# Reading a minibinder interface on a Vibrio ribosomal protein

The target is the ribosomal subunit interface protein from Vibrio: MNITSKGITLIESMTTLINDRFEHLKGHSPDVENVSCHIIYHESYQEFECELSIHHDKKNLFAKERGSEFRHAMLRAFSAMEHQLDKQKTQHSMKHENHPKGLTPVIDGQE

The starting binder has 72 residues: QSPDALVAEVKRYMPKMTNRPLSNMGMAFPQDNPEVGLRIMRAIARALERRGDRRSARRMRRVARRRYPSAQ

The two are predicted to dock like this:
């Protein structure tokens, strides 16, 4: 994973937190590749921005989240990425008439 | 990570930072442990003052007192 920053210098404690969340993401979706994380600190309004870029299943996915604290922006970005990965799985399932209670694939699985 | 280890880590990185990133480190990274947070911000303020940035040092000390009143 490539970790970069603007407006702030990342220290080991920060990169360790990012790497821990990356290991969690890899546990969720082992096939993710070309993972990059860019941390931006906006001093004028004292806010962090975390940008994640990954390659998965022949697609490039991007997440960008903000927060007044580094950890919040970072965790939100990784959570948003996990949701996008879940949407890829749900989009595949939606071709099988997915149901709000999770029953659509059982209907389509009879095909 | 122990309180002393984090403070030492920040101090180790300070020589690698110009004044703006150093000031941002103090402002942007609040600590759940107020004694640790106060130690870090005071170390950064001292460094900024030695570098001639008295305005940023004073701001750092003022914010530290507001942010960590229980450690005063």
């Amino acid at each position: 994973m490539n970790i970069t920053s603007k407006g702030i210098t990342l220290i080991e404690s920060m990169t360790t937190l990012i790497n821990d969340r990356f290991e969690h993401l890899k546990g969720h979706s082992p096939d993710v590749e070309n993972v990059s994380c860019h941390i931006i600190y906006h001093e004028s309004y004292q806010e962090f921005e975390c940008e994640l870029s990954i390659h998965h299943d022949k697609k490039n996915l991007f997440a960008k989240e903000r927060g007044s604290e580094f950890r919040h922006a970072m965790l939100r970005a990784f959570s948003a990425m996990e949701h996008q990965l879940d949407k890829q799985k749900t989009q595949h399932s939606m071709k099988h008439e997915n149901h709000p209670k999770g029953l659509t694939p059982v209907i389509d699985g009879q095909e | 990570q122990s309180p002393d280890a984090l403070v030492a880590e920040v101090k180790r990185y300070m020589p690698k930072m110009t004044n703006r990133p150093l000031s941002n480190m103090g402002m942007a990274f609040p600590q759940d442990n107020p004694e640790v947070g106060l130690r870090i911000m005071r170390a950064i303020a001292r460094a900024l003052e030695r570098r001639g940035d008295r305005r940023s040092a004073r701001r750092m000390r003022r914010v530290a007192r507001r942010r960590y009143p229980s450690a005063q």

The target site includes a loop from Gly7 to Ile11, which leads into helical Glu12, Ser13 and Met14. Strands contribute Tyr41, Gln46 and Phe48, with Glu43 in a loop, and a stretch from Ser68 to His72 completes the surface. The binder meets this site mainly through its first two helices and their adjoining loops.

All structures and binding changes here are computational predictions, not experimental observations. Each design is compared with the baseline, the best design so far, and a substitution carries forward only when its design becomes the baseline.

## The binder's N-terminus and the hydrophobic patch

Substituting glutamine 1 to tyrosine in the binder is predicted to weaken binding greatly. Binder Gln1 only grazes target Ser13, yet with tyrosine there the model cannot place the binder reliably. So faint a contact does not explain so large a loss.

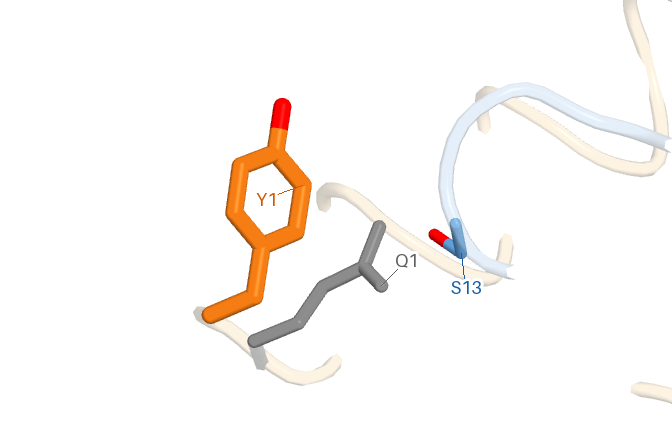
Binder glutamine 1 to tyrosine beside target Ser13, with the old side chain gray, the new one orange and target residues blue. Throughout, dashed lines are the polar contacts of just the one model drawn; only those that persist from model to model count as bonds in the text.

If methionine 17 to tyrosine and methionine 25 to leucine are applied together, binding is expected to drop sharply. Binder Met17, in a loop, rests on target Thr9, while Met25 in helix 2 lies against target Ile11. The variant has no dependable bound arrangement. Flexible methionine may fit where a ring or a branched chain cannot, but neither substitution can be blamed alone.

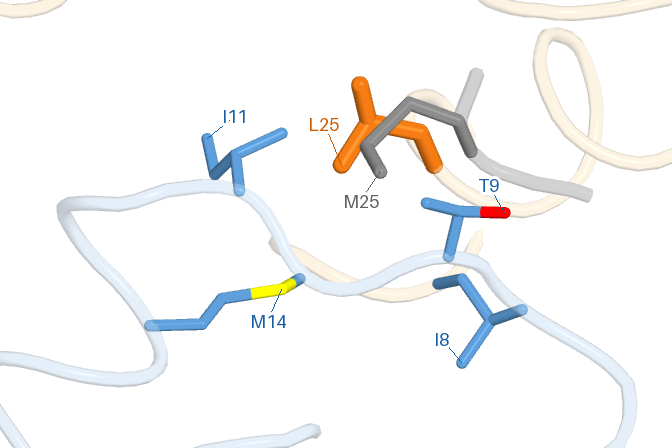
Binder methionine 25 to leucine, with target Ile8, Thr9, Ile11 and Met14.

Per the model, phenylalanine 29 to proline probably impairs recognition of the target severely. Binder Phe29, in the loop after helix 2, presses against target Met14. Proline removes the aromatic surface and restricts the backbone, and either effect could explain why no convincing complex emerges.

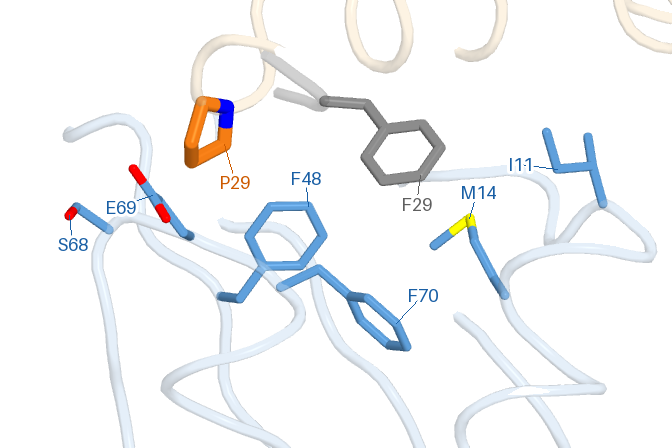
Binder phenylalanine 29 to proline, overlaid on the baseline pose near target Ile11, Met14, Phe48 and Phe70.

## Polar contacts at target Glu43 and Glu12

Arginine 20 to asparagine, compared with the baseline, is predicted to reduce affinity greatly. Binder Arg20, in helix 2, lies along target Glu43 and forms a salt bridge with it. The variant's placement is uncertain, plausibly because asparagine has neither the reach nor the positive charge for that pairing.

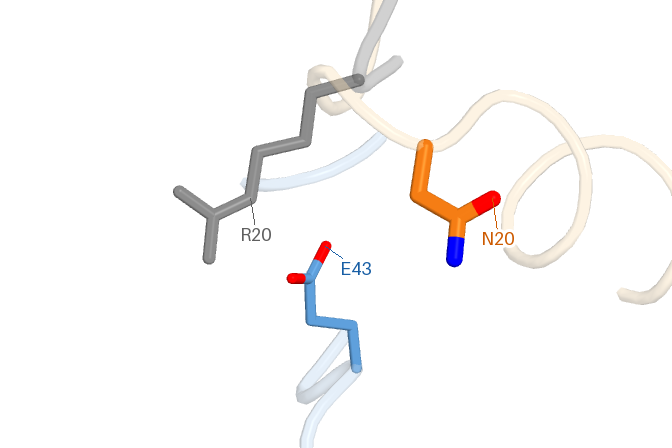
Binder arginine 20 to asparagine, overlaid on the baseline pose beside target Glu43.

Changing tyrosine 13 to phenylalanine in the binder greatly weakens computed binding. Binder Tyr13, in helix 1, contacts target Ile11 and hydrogen bonds to the backbone of target Glu12. Phenylalanine keeps the ring but lacks the hydroxyl, and the model no longer settles on a pose. The likely lesson is that even a conservative substitution is costly when it removes a well-placed hydrogen bond.

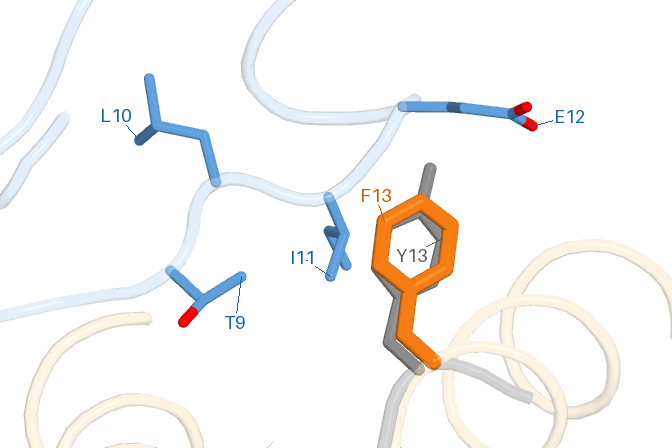
Binder tyrosine 13 to phenylalanine, with target Thr9, Leu10, Ile11 and Glu12.

## The target's aromatic strand surface

With methionine 17 to isoleucine and alanine 28 to valine, binding is expected to fall steeply. In the baseline, binder Met17 touches target Thr9, and Ala28 in helix 2 sits against target Tyr41 and Phe48. No reliable complex is found for the variant. Both replacements branch close to the backbone and could crowd these surfaces, though their effects cannot be separated.

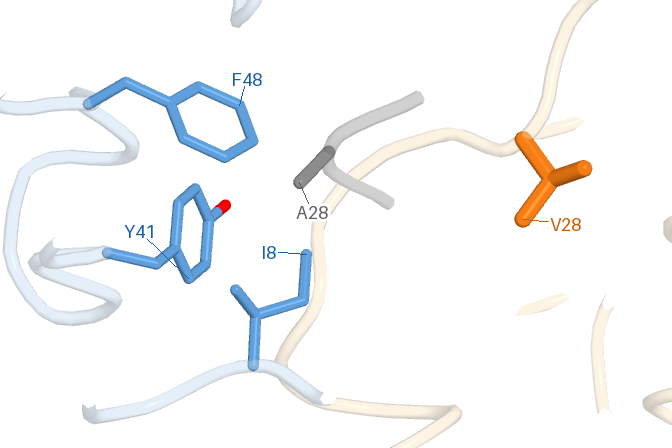
Binder alanine 28 to valine, overlaid on the baseline pose with target Ile8, Tyr41 and Phe48.

The model suggests that alanine 28 to aspartate badly impairs recognition. Where the binder's methyl group meets target Tyr41 and Phe48, there would now be a larger, charged group, and the binder has no clear placement. Burying a carboxylate against aromatic rings costs it its water, so this position probably suits something small and nonpolar.

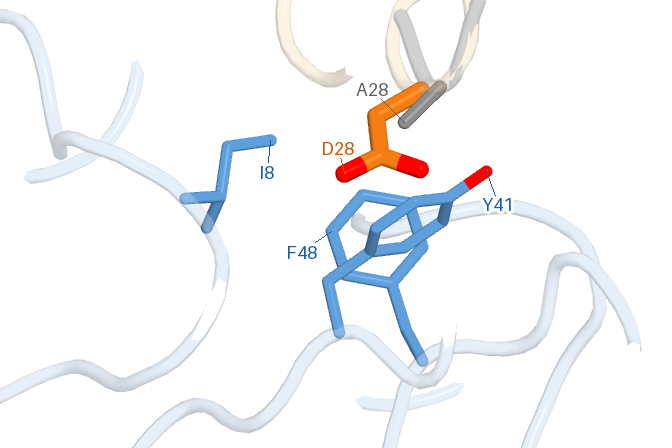
Binder alanine 28 to aspartate, overlaid on the baseline pose with target Ile8, Tyr41 and Phe48.

## Binder helix 1 at the start of a target helix

Glutamate 9 to threonine together with aspartate 32 to glutamine is predicted to leave affinity far below the baseline. Binder Glu9, in helix 1, fits against target Ile11, Glu12 and Ser13, hydrogen bonding to the backbone of the latter two and to the Ser13 side chain. Binder Asp32, in a loop, only brushes target Arg71. The variant yields no trustworthy pose. Glu9 has more contacts to lose, but this design does not isolate it.

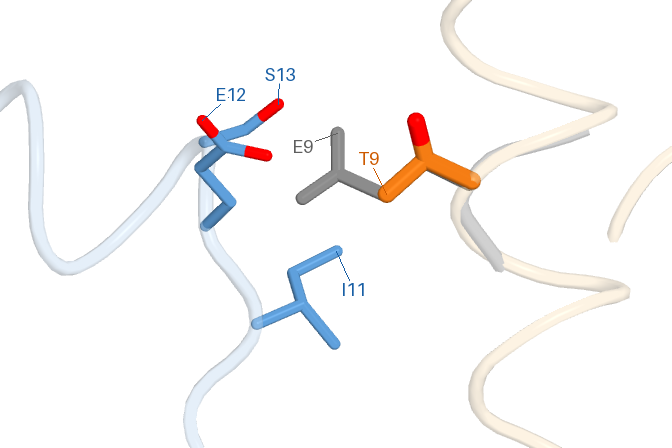
Binder glutamate 9 to threonine, overlaid on the baseline pose with target Ile11, Glu12 and Ser13.

Pairing glutamate 9 to leucine with tyrosine 13 to tryptophan in the binder greatly weakens modelled binding. Both original side chains hydrogen bond to the target backbone at Glu12. Leucine's side chain cannot do so, and tryptophan puts its polar group elsewhere on a bulkier ring. Either change, or both, may be why the binding geometry is unresolved.

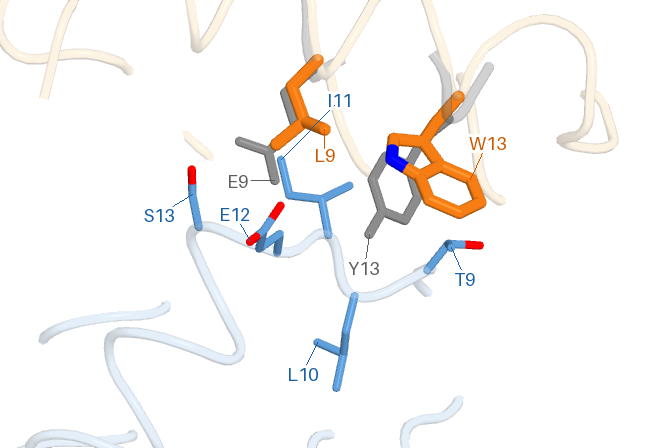
Binder glutamate 9 to leucine and tyrosine 13 to tryptophan, overlaid on the baseline pose along target Thr9 to Ser13.

## The binder loop facing target Glu69

If proline 30 to glycine is applied to the binder, predicted binding goes up. Binder Pro30 leans on target Glu69, whereas Gly30 hydrogen bonds to that residue through its own backbone. Neighbouring contacts shift too: binder Met25 gains target Ile8 and Met14, and binder Met27 reaches target Tyr41 as binder Ala28 leaves it.

Glycine has the backbone NH that proline lacks and allows many more conformations, which may let the loop and helix 2 settle more closely. This design becomes the baseline.

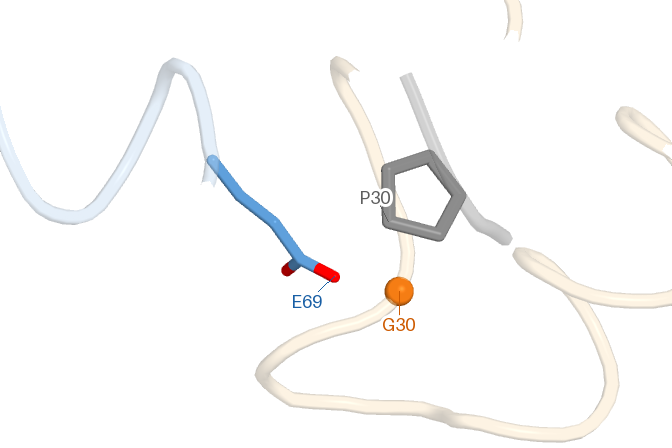
Binder proline 30 to glycine beside target Glu69.

## The binder's helices in and around the interface

Per the model, glutamate 9 to phenylalanine with asparagine 24 to aspartate probably impairs recognition severely. Binder Asn24, in helix 2, touches target Tyr41 and Glu43 and hydrogen bonds to Glu43 and the Gly7 backbone. Aspartate would remove the donor group and bring a negative charge near that glutamate, while phenylalanine cannot reproduce the hydrogen bonds of binder Glu9. No credible pose remains, and either substitution could be responsible.

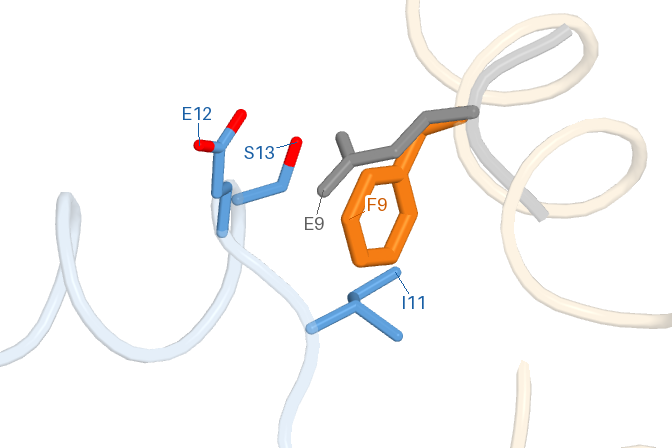
Binder glutamate 9 to phenylalanine, overlaid on the baseline pose with target Ile11, Glu12 and Ser13.

Alanine 47 to glutamate, compared with the baseline, is predicted to enhance affinity. Binder position 47 lies in helix 3 and makes no lasting contact with the target before or after, so contacts do not explain the gain. One possibility is that glutamate stabilizes this arginine-rich part of the binder. Glu47 joins Gly30 in the baseline.

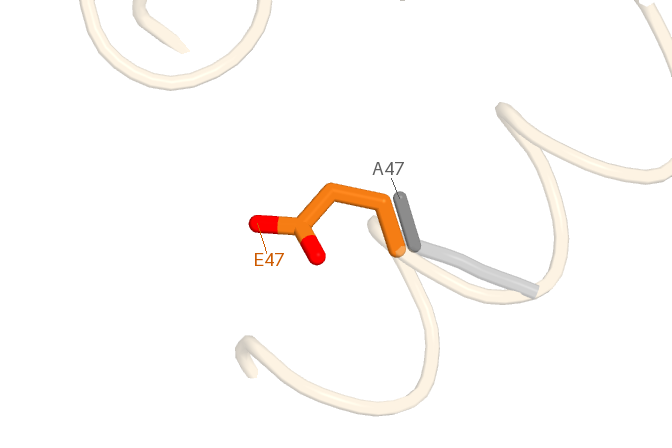
Binder alanine 47 to glutamate, with no target residue near enough to draw.

Substituting methionine 25 to glutamate and methionine 27 to leucine in the binder sharply weakens predicted binding. Both sit in helix 2, where Met25 covers target Ile8, Ile11 and Met14, and Met27 spans target Tyr41, Gln46 and Phe48. The model cannot position the variant with confidence. A charge in the hydrophobic patch is a plausible cause, although leucine's shorter reach may also matter.

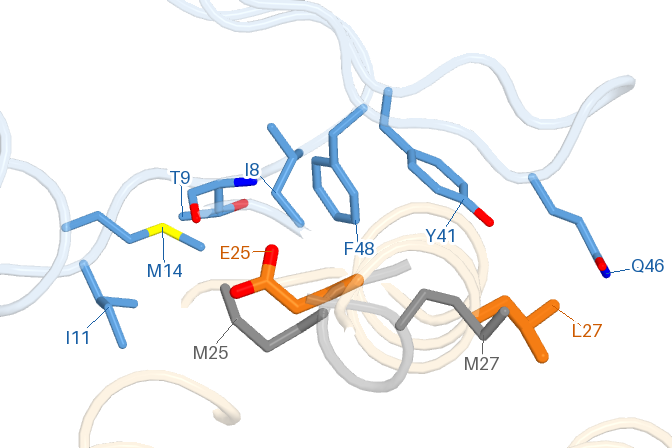
Binder methionine 25 to glutamate and methionine 27 to leucine, overlaid on the baseline pose with target Ile8, Ile11, Met14, Tyr41, Gln46 and Phe48.

## Contacts near target Thr9 and His72

When proline 21 to glutamine and glutamine 31 to glycine are applied together, binding is expected to rise. Binder position 21, in helix 2, only skims target Thr9 with either side chain. In the binder loop, Gly31 keeps the backbone hydrogen bond to target Glu69 but gives up glutamine's packing against target His72 and its hydrogen bond to that residue's backbone.

These contacts do not account for the gain. A more regular helix or a freer loop might, but neither substitution is tested alone. Both enter the baseline.

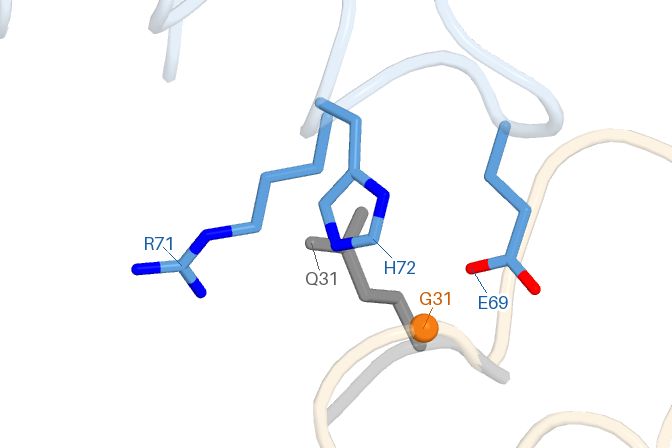
Binder glutamine 31 to glycine, with target Glu69, Arg71 and His72.

## The target backbone at Glu12 and Ser13

According to the model, glutamate 9 to threonine on its own probably impairs recognition. Binder Thr9 still touches target Ile11 but loses the packing and hydrogen bonds at Glu12 and Ser13. Binder Arg12 regains a salt bridge to target Glu12, also present in the starting design, without making up the difference.

Binder Glu9 might look like a liability, since it sits near the like charge of target Glu12. However, the start of a helix exposes backbone NH groups that suit a carboxylate, and those bonds appear to outweigh the repulsion.

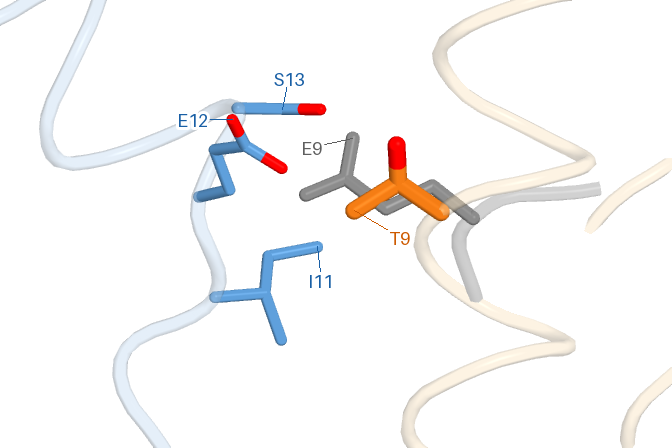
Binder glutamate 9 to threonine, with target Ile11, Glu12 and Ser13.

Glutamate 9 to tryptophan is predicted to reduce affinity greatly relative to the baseline. The bulky indole cannot accept hydrogen bonds from target Glu12 and Ser13 as the carboxylate does, and no well-defined complex results. Every design that replaces binder Glu9 fares worse, consistent with a need for an acceptor of glutamate's reach.

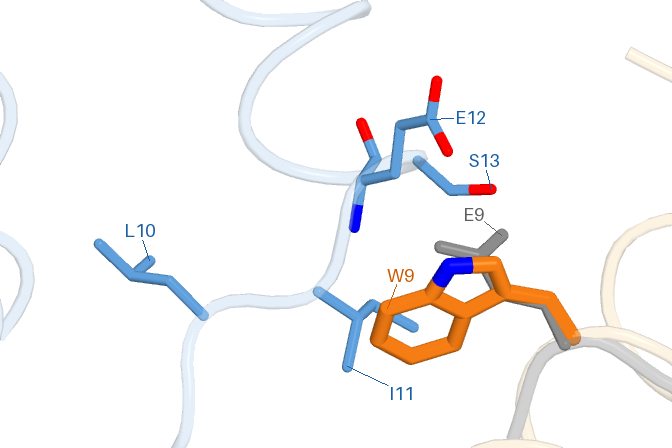
Binder glutamate 9 to tryptophan, overlaid on the baseline pose with target Leu10, Ile11, Glu12 and Ser13.

## The interface as a whole

The best design carries proline 21 to glutamine, proline 30 to glycine, glutamine 31 to glycine and alanine 47 to glutamate. It is predicted to bind far better than the starting design, and its interface is modelled with confidence.

Its sequence is: QSPDALVAEVKRYMPKMTNRQLSNMGMAFGGDNPEVGLRIMRAIARELERRGDRRSARRMRRVARRRYPSAQ

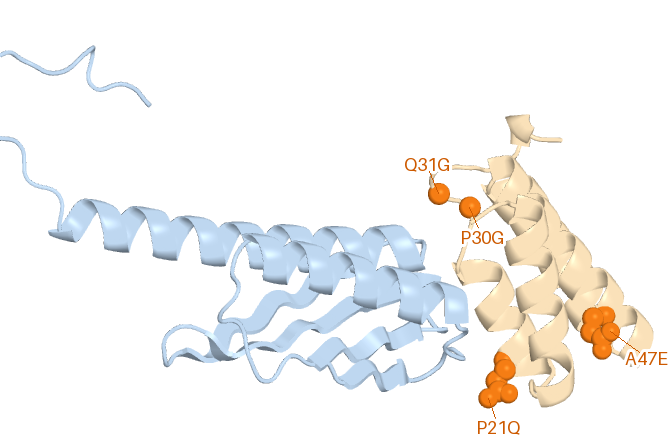
The final complex, with the target pale blue, the binder pale orange and side chains that differ from the start as orange spheres.

The predictions favor a binder that combines precise polar contacts with hydrophobic packing. On the polar side, they favor a carboxylate at binder Glu9 for target Glu12 and Ser13, a hydroxyl-bearing ring at Tyr13 for the target backbone, and a long positive side chain at Arg20 for target Glu43. The amide of binder Asn24 also appears useful, though it is never changed alone.

For packing, they favor small Ala28 against target Phe48 and aromatic Phe29 against target Ile11 and Met14. Flexible methionines at binder positions 17, 25 and 27 complete this surface, with support only from paired substitutions. Opposite target Glu69, they favor a loop that bonds through its backbone, with glycine at 30 and possibly 31. Nearby, binder Asp32 forms a salt bridge with target Arg71 in the final model. Binder Gln1, which ends up hydrogen bonded to target Ser13, and binder Glu47 are also preferred, for less clear reasons.

The predictions argue against putting charge on the hydrophobic surfaces, enlarging binder position 28, or trading the side chains that hydrogen bond to the target backbone for nonpolar bulk.